# Minibinder mutations against a 3'-5' exonuclease from Bacilli

Target sequence: MLNYLENNTVKGPNGSFYLGEKMENLQTYIAFDLEFNTVKDKSHLIQLSAVKYEDHKEIAHFDTYVYTAVPLQSFINGLTGITADKLASAPKVDKVIKDFRDFVAETPLVGYNSQKSDLPILAENGLDLVNQYRIDLYDEVFERRSSDLNGIANLKLTSVAAFLGISGKGHDSLEDARMTARVYEAFLELDDNKQLLNQQEKVTGDNPFAALGNFFE

Starting binder: MTNREVLEIFKEVWELMRKKGASERLEDRFYALLSQFLYYLKSGEEPSPAFVRALKSLLEKVKSQ

The predicted pose of the binder on its target:
């Protein structure tokens, strides 16, 4: 089975693996994000969130806090709004991982900087996704920083989303998972628009604005 | 800035690029921004301030060259 992957590429600072020269247009995928608390070099999962997209629409979501007996670092509450009370009543990590595995199944994953953070943290907490197909959207953002995102102030997810006209404040893993999905969808549409504009130019003979006509009276 | 005002900037960039000639890099940037503008038009979202700055920067580059 590995032999059909000969046209695959590895791109970006996090080493995203593509099934071709471009980011794959996934008809079904799960965008995910998590919150964690690190004590003595161990990262303890405290929230896990995801949205499932099918045909460019969110059709399901997963969002849960995770019980931990480890003391919460004081700054976590300020960043996330997550309190010890919420975690004390949350399901234990084994149950969360089982439920998330069932939610994900064989579905491709989309994350933001997930190769360096989210995926190692999930592995530390009992879910190894090394063989799951995945896109780290940060790699696309990095590749597009001088083209589609030229002039952007930084490559934080909220800054990328704002640049693309996607509303969201961040600081919540479900909101960040949704923002990740919407950025992915925006890149897919940008690529489609570039293809359309190129085809229109060849057919219409130098009127690049023909594709915009329906939006202006 | 309205969508019509944004369109007028794109038209000015286009006219300057045709008049002065443009590198492949400048043409690629023009079409990347135009595809993003089409994205805003289809979605109904307003162009972000960062997008508007990027488009104005392209205009200045084409004017200076």
């Amino acid at each position: 089975m590995l032999n059909y992957l000969e046209n695959n590429t590895v791109k970006g600072p996090n080493g995203s693996f593509y099934l071709g020269e471009k980011m794959e247009n996934l008809q079904t995928y799960i965008a995910f994000d998590l919150e964690f608390n690190t004590v003595k070099d161990k990262s303890h999962l405290i929230q896990l969130s995801a949205v499932k997209y099918e045909d460019h629409k969110e059709i399901a979501h997963f969002d849960t806090y995770v019980y931990t007996a480890v003391p919460l670092q004081s700054f976590i509450n300020g960043l996330t709004g997550i309190t010890a009370d919420k975690l004390a009543s949350a399901p234990k990590v084994d149950k969360v991982i089982k439920d998330f595995r069932d939610f994900v199944a064989e579905t491709p994953l989309v994350g933001y900087n997930s190769q360096k953070s989210d995926l190692p943290i999930l592995a530390e907490n009992g879910l190894d996704l090394v063989n799951q197909y995945r896109i780290d959207l940060y790699d696309e953002v990095f590749e597009r920083r001088s083209s589609d995102l030229n002039g952007i102030a930084n490559l934080k997810l909220t800054s990328v989303a704002a640049f693309l006209g996607i509303s969201g404040k961040g600081h919540d893993s479900l909101e960040d998972a949704r923002m990740t999905a919407r950025v992915y969808e925006a890149f897919l549409e940008l690529d489609d628009n570039k293809q359309l504009l190129n085809q229109q130019e060849k057919v219409t003979g130098d009127n690049p604005f023909a594709a915009l006509g329906n939006f202006f009276e | 800035m309205t969508n019509r005002e944004v369109l007028e900037i794109f038209k000015e960039v286009w006219e300057l690029m045709r008049k002065k000639g443009a590198s492949e890099r400048l043409e690629d940037r023009f079409y990347a921004l135009l595809s993003q503008f089409l994205y805003y038009l289809k979605s109904g979202e307003e162009p972000s301030p960062a997008f508007v700055r990027a488009l104005k920067s392209l205009l200045e580059k084409v004017k200076s060259q």

All structures and binding effects here are predicted by computation, and none is measured experimentally.

## The target's hydrophobic tail

Round 1 mutates the binder with L34->F and F51->Y, and predicted affinity decreases sharply. In the parent sequence, L34 on helix 2 nestles among target L197, P208, F209 and L212, while F51 on helix 3 only grazes target F163. The variant cannot be placed reliably. A rigid ring may crowd the leucine's site, though the two mutations are not tested separately.

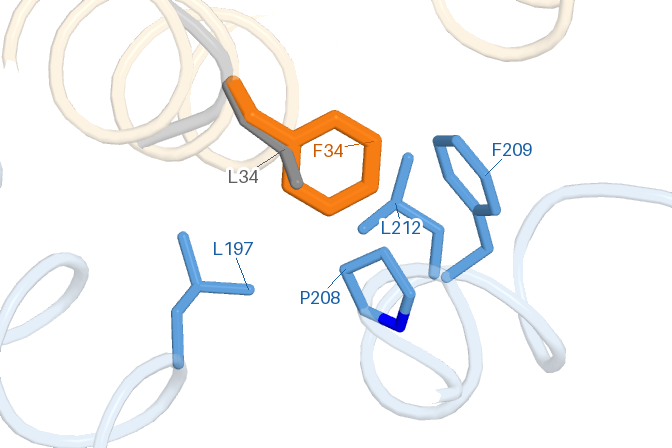
L34->F is overlaid on the parent's pose near target L197, P208, F209 and L212, with the old side chain gray, the new one orange and target residues blue. Dashes in these pictures mark polar contacts in a single prediction; the discussion ignores those that don't recur across predictions.

Round 2 combines R18->I, L41->F and E45->S, and is predicted to bind worse. Binder L41 normally rests against target L212, F215 and F216, loop residue E45 meets target G165, and R18 brushes target D206. With no dependable model of the new complex, the cause stays open.

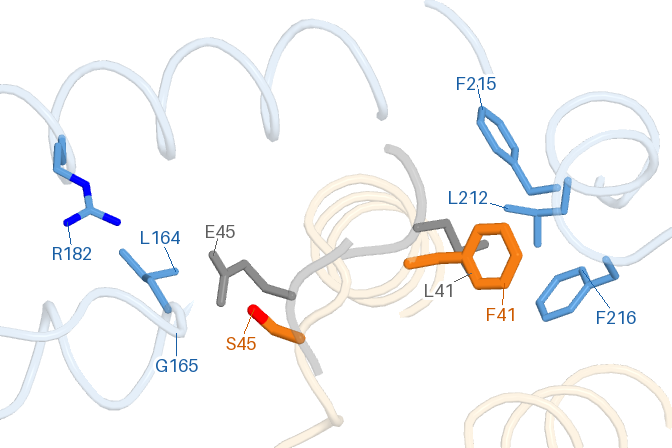
L41->F and E45->S are shown with target G165, L212, F215 and F216.

In round 3, A32->E, Y40->L and L41->P are predicted to be strongly deleterious. No clear binding pose emerges, and each mutation is suspect. Proline may disrupt helix 2, leucine cannot keep Y40's hydrogen bond to the target F163 backbone, and glutamate at 32 would sit near acidic target D148.

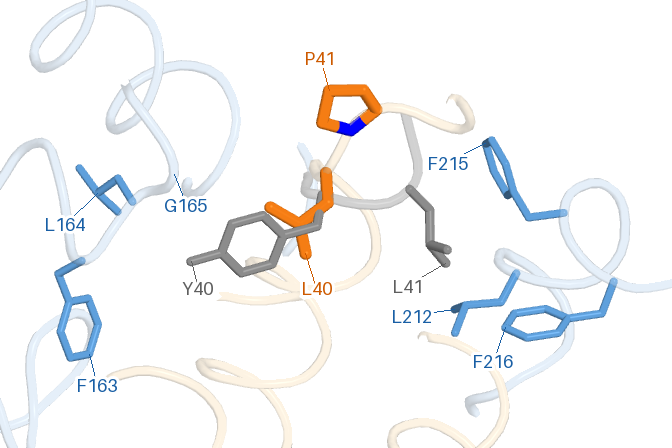
L41->P and Y40->L are overlaid on the parent's pose near target F163, L164, L212, F215 and F216.

Round 4 tries Y31->F and L38->V, leaving predicted affinity about unchanged. Binder F31 loses the hydrogen bond to target E201 but still lies against it. V38 keeps contact with target N193 and exchanges F215 for L197. Both helix 2 positions seem to tolerate conservative nonpolar replacements. The starting design remains the parent sequence.

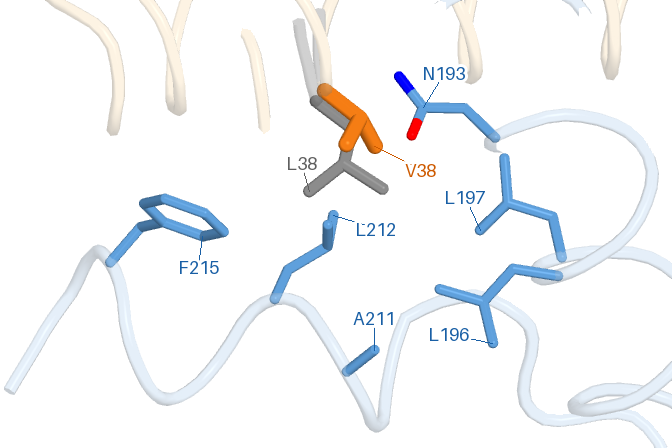
L38->V is shown with target N193, L197 and F215.

With F10->I and F37->E, round 5 is predicted to bind much worse. Binder F10 on helix 1 normally covers target F209, and F37 covers target L212 and F216. The variant's placement is uncertain. Burying a carboxylate in this oily patch is probably costly, and losing the ring at 10 may contribute.

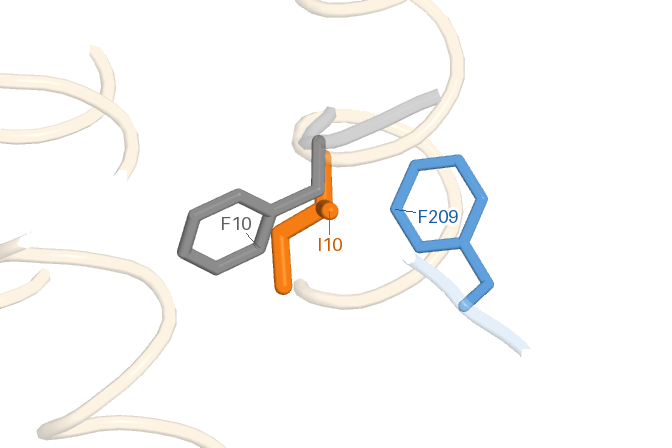
F10->I is overlaid on the parent's pose beside target F209.

## The target's D148 loop and neighboring helix

Round 6 introduces A32->S and S43->R, and predicted affinity increases greatly. Where A32 hardly reaches target D148, S32 hydrogen-bonds to it and sits against target S147. Binder Q36 also gains a bond to the S147 backbone. R43 only skims target E189, whereas S43 has no lasting contact. The contacts suggest that a small hydroxyl suits this acidic loop, although neither mutation is isolated. Both enter the parent sequence.

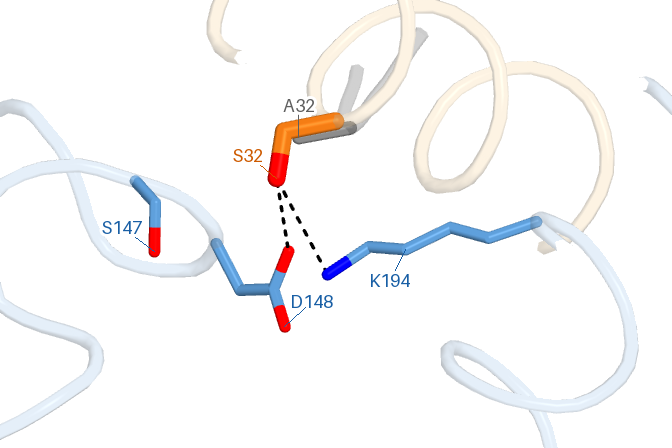
A32->S is shown with target S147, D148 and K194.

Round 7 pairs R18->W with Q36->N and is predicted to be deleterious. In the current parent, R18 forms a salt bridge with target D206, which tryptophan replaces with packing against target P13 and D206. The shorter N36 still bonds to the target D148 backbone but loses the bond to S147. Lost charge, lost reach or both could be responsible.

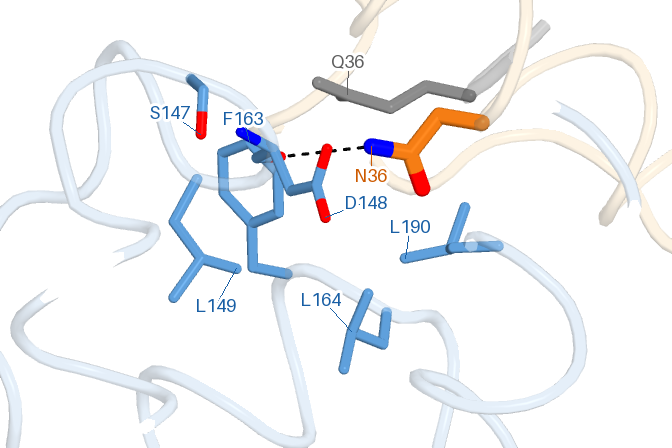
Q36->N is shown with target S147, D148 and L190.

In round 8, Y39->F and A54->L decrease predicted affinity. Without its hydroxyl, binder residue 39 loses its hydrogen bond to the target L164 backbone, though the ring stays against target A186, E189 and L190. L54 on helix 3 presses closer to target N150. Keeping a bulky ring without its polar anchor may be unfavorable, as may putting leucine beside an amide.

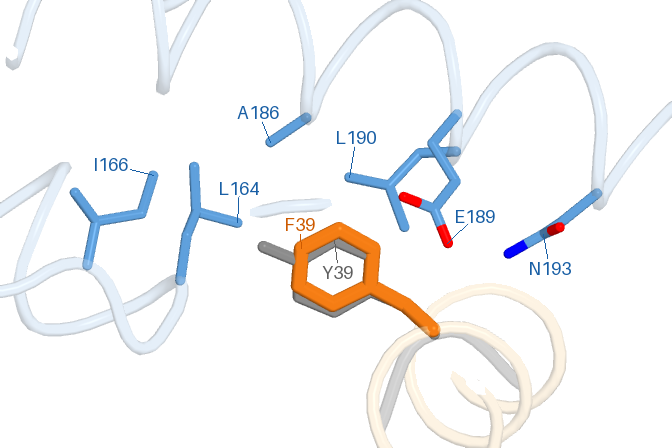
Y39->F is shown with target L164, A186, E189 and L190.

Round 9 makes S35->A, Y39->S and F51->Y, and is predicted to bind better. Binder S39 trades the ring's contacts for hydrogen bonds to target E189 and N193. A35 gives up a bond to the target L190 backbone but fits against N193 and K194, while Y51 scarcely meets target F163. Binder Y40 gains a bond to the target G165 backbone. Smaller side chains may let the helices settle together more comfortably. All three mutations carry forward.

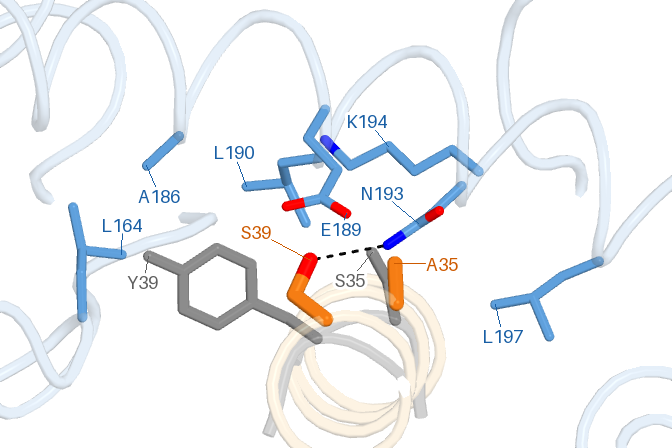
S35->A and Y39->S are shown with target E189, L190, N193 and K194.

Round 10 tests E24->N and R29->Y, and predicted affinity decreases. Binder position 24 has no persistent target contact in either form. Y29 preserves arginine's hydrogen bond to target N150 and adds one to its backbone, so the local contacts do not explain the decline. Farther along the helix, binder S39 loses its bond to target E189.

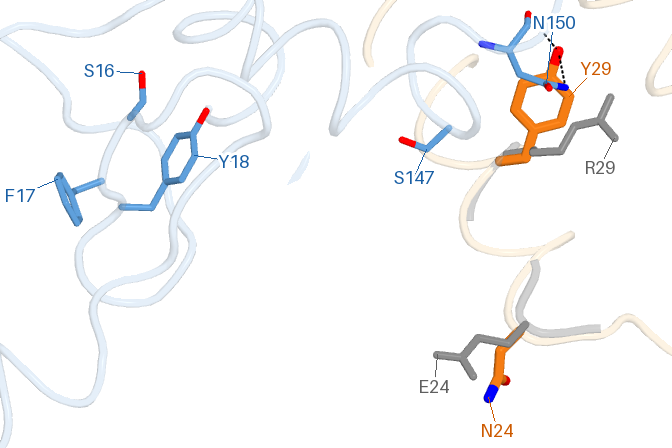
R29->Y and E24->N are shown with target F17, S147 and N150.

The round 11 mutations, S32->A and A35->S, restore two starting residues and are predicted to be deleterious. Binder A32 still touches target D148 but loses the hydrogen bond. S35 recovers its bond to the target L190 backbone, while binder S39 and Y40 lose theirs to target E189 and G165. This supports keeping S32 and A35 together, without showing which matters more.

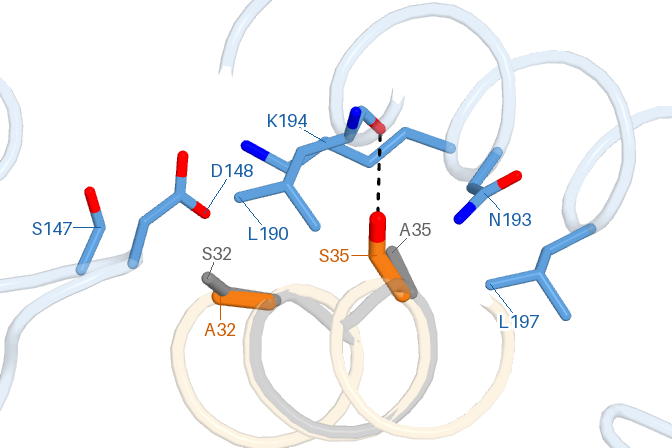
A35->S and S32->A are shown with target D148, L190, N193 and K194.

## Across binder helices 1 and 2

In round 12, W14->Y and R25->Y are predicted to be neutral. Like tryptophan, Y14 lies against target P208 and F209, and it adds a hydrogen bond to the D206 backbone. Y25 bonds to target N150, which arginine barely reaches. Extra hydrogen bonds bring no evident gain here, perhaps because exposed groups bond equally well to water. The parent sequence is retained.

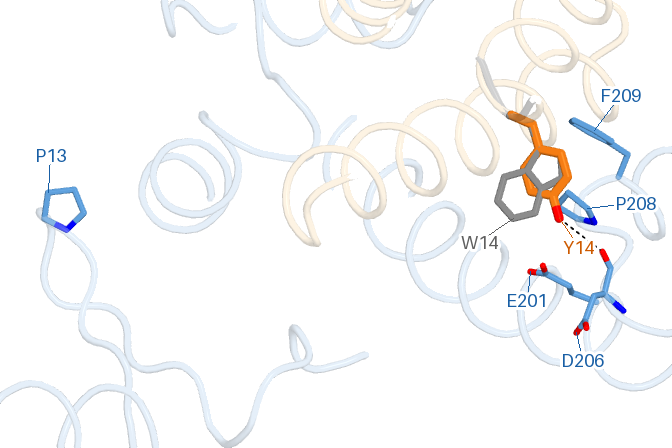
W14->Y is shown with target D206, P208 and F209.

Round 13 combines K11->M with Q36->K, and predicted affinity increases. Binder M11 keeps lysine's contact with target F209, offering the ring an uncharged partner. K36 stays against target L190 but hydrogen-bonds to the backbone of L164 instead of D148. Binder R43 now forms a salt bridge with target E189. Either the nonpolar match or the rearranged polar contacts could explain the gain. Both mutations join the parent sequence.

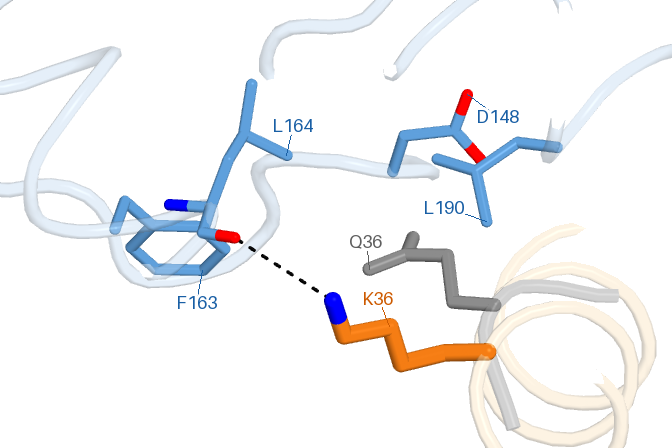
Q36->K is shown with target D148, L164 and L190.

With R25->K and S39->I, round 14 is predicted to bind about as well as the parent. Binder I39 replaces serine's hydrogen bonds with packing against target E189 and L190, and K25 loses a faint contact with target S146. Packing apparently can compensate for polar bonds at 39. Neither mutation is kept.

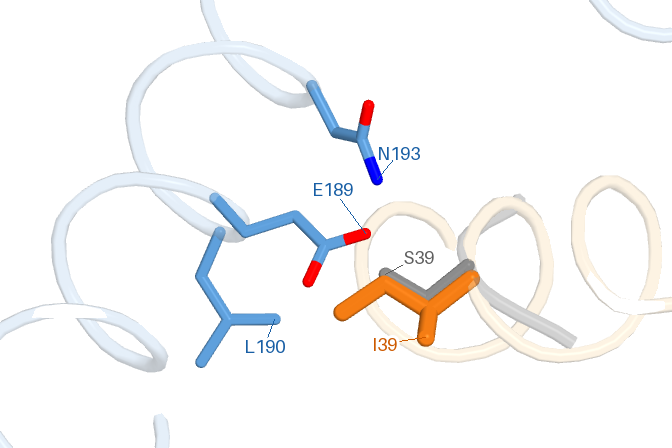
S39->I is shown with target E189, L190 and N193.

Round 15 introduces F30->I and A35->H, and predicted affinity decreases steeply. In the parent, F30 leans on target F209, and A35 lies against target K194 with its backbone bonded to N193. The variant has no trustworthy pose. Histidine may be too large for this close approach, and isoleucine may cover F209 poorly.

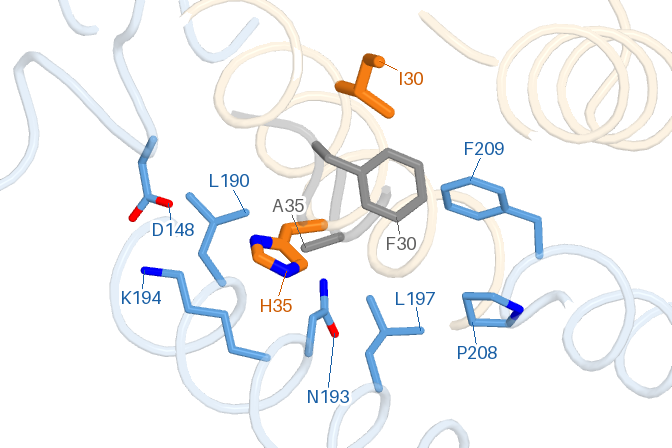
A35->H and F30->I are shown with target N193, K194 and F209.

In round 16, M11->S and L38->Q are predicted to be highly deleterious. The short S11 nearly loses touch with target F209. Q38 still meets target N193 and L197, but contacts L212 in place of F215. Valine also loses F215 in round 4 without a net penalty, so likelier causes are a polar amide in mostly nonpolar surroundings or reduced coverage of F209.

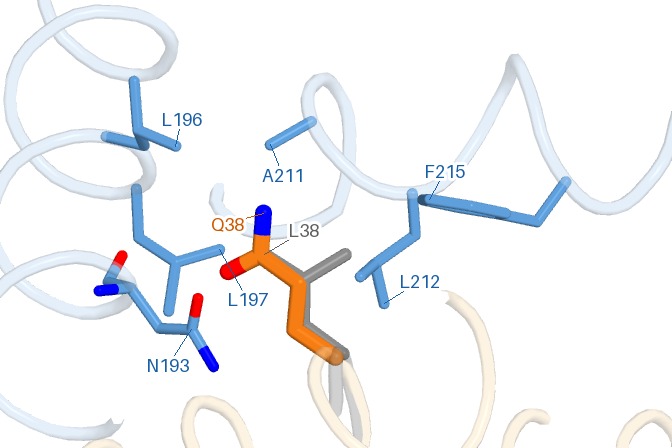
L38->Q is shown with target N193, L197, L212 and F215.

## The whole interface

The best design comes from round 13 and is predicted to bind much better than the start, with a confidently modelled interface. It carries K11->M, A32->S, S35->A, Q36->K, Y39->S, S43->R and F51->Y.

Final binder: MTNREVLEIFMEVWELMRKKGASERLEDRFYSLLAKFLSYLKRGEEPSPAYVRALKSLLEKVKSQ

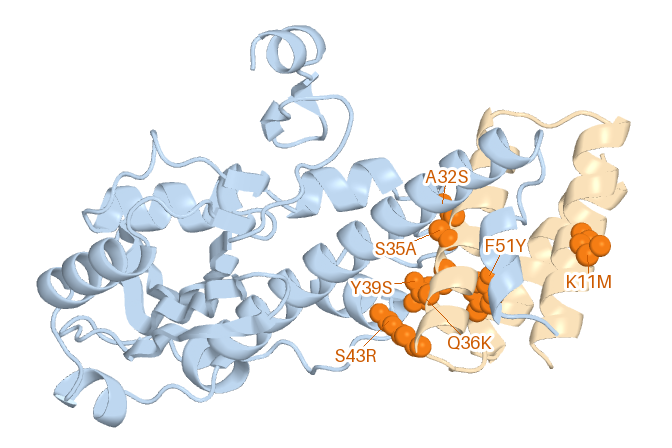
The final complex shows the target in pale blue and the binder in pale orange, with side chains that differ from the start as orange spheres.

The predictions favor a nonpolar binder face over target P208, F209, L212, F215 and F216. It uses aromatic rings at binder positions 10, 14, 30 and 37, methionine at 11, and aliphatic side chains at 7, 34, 38 and 41.

Along helix 2, they favor serine at 32 for target D148, a compact alanine at 35 against target K194, a long hydrogen-bond donor at 36 for the target backbone, and arginine at 43 near target E189. Position 39 accepts serine or isoleucine.

Because mutations arrive in groups, these individual preferences are inferences. On the same basis, the predictions argue against bulky rings at binder positions 34, 35 and 41, proline within helix 2, and charged or polar side chains at 37 and 38.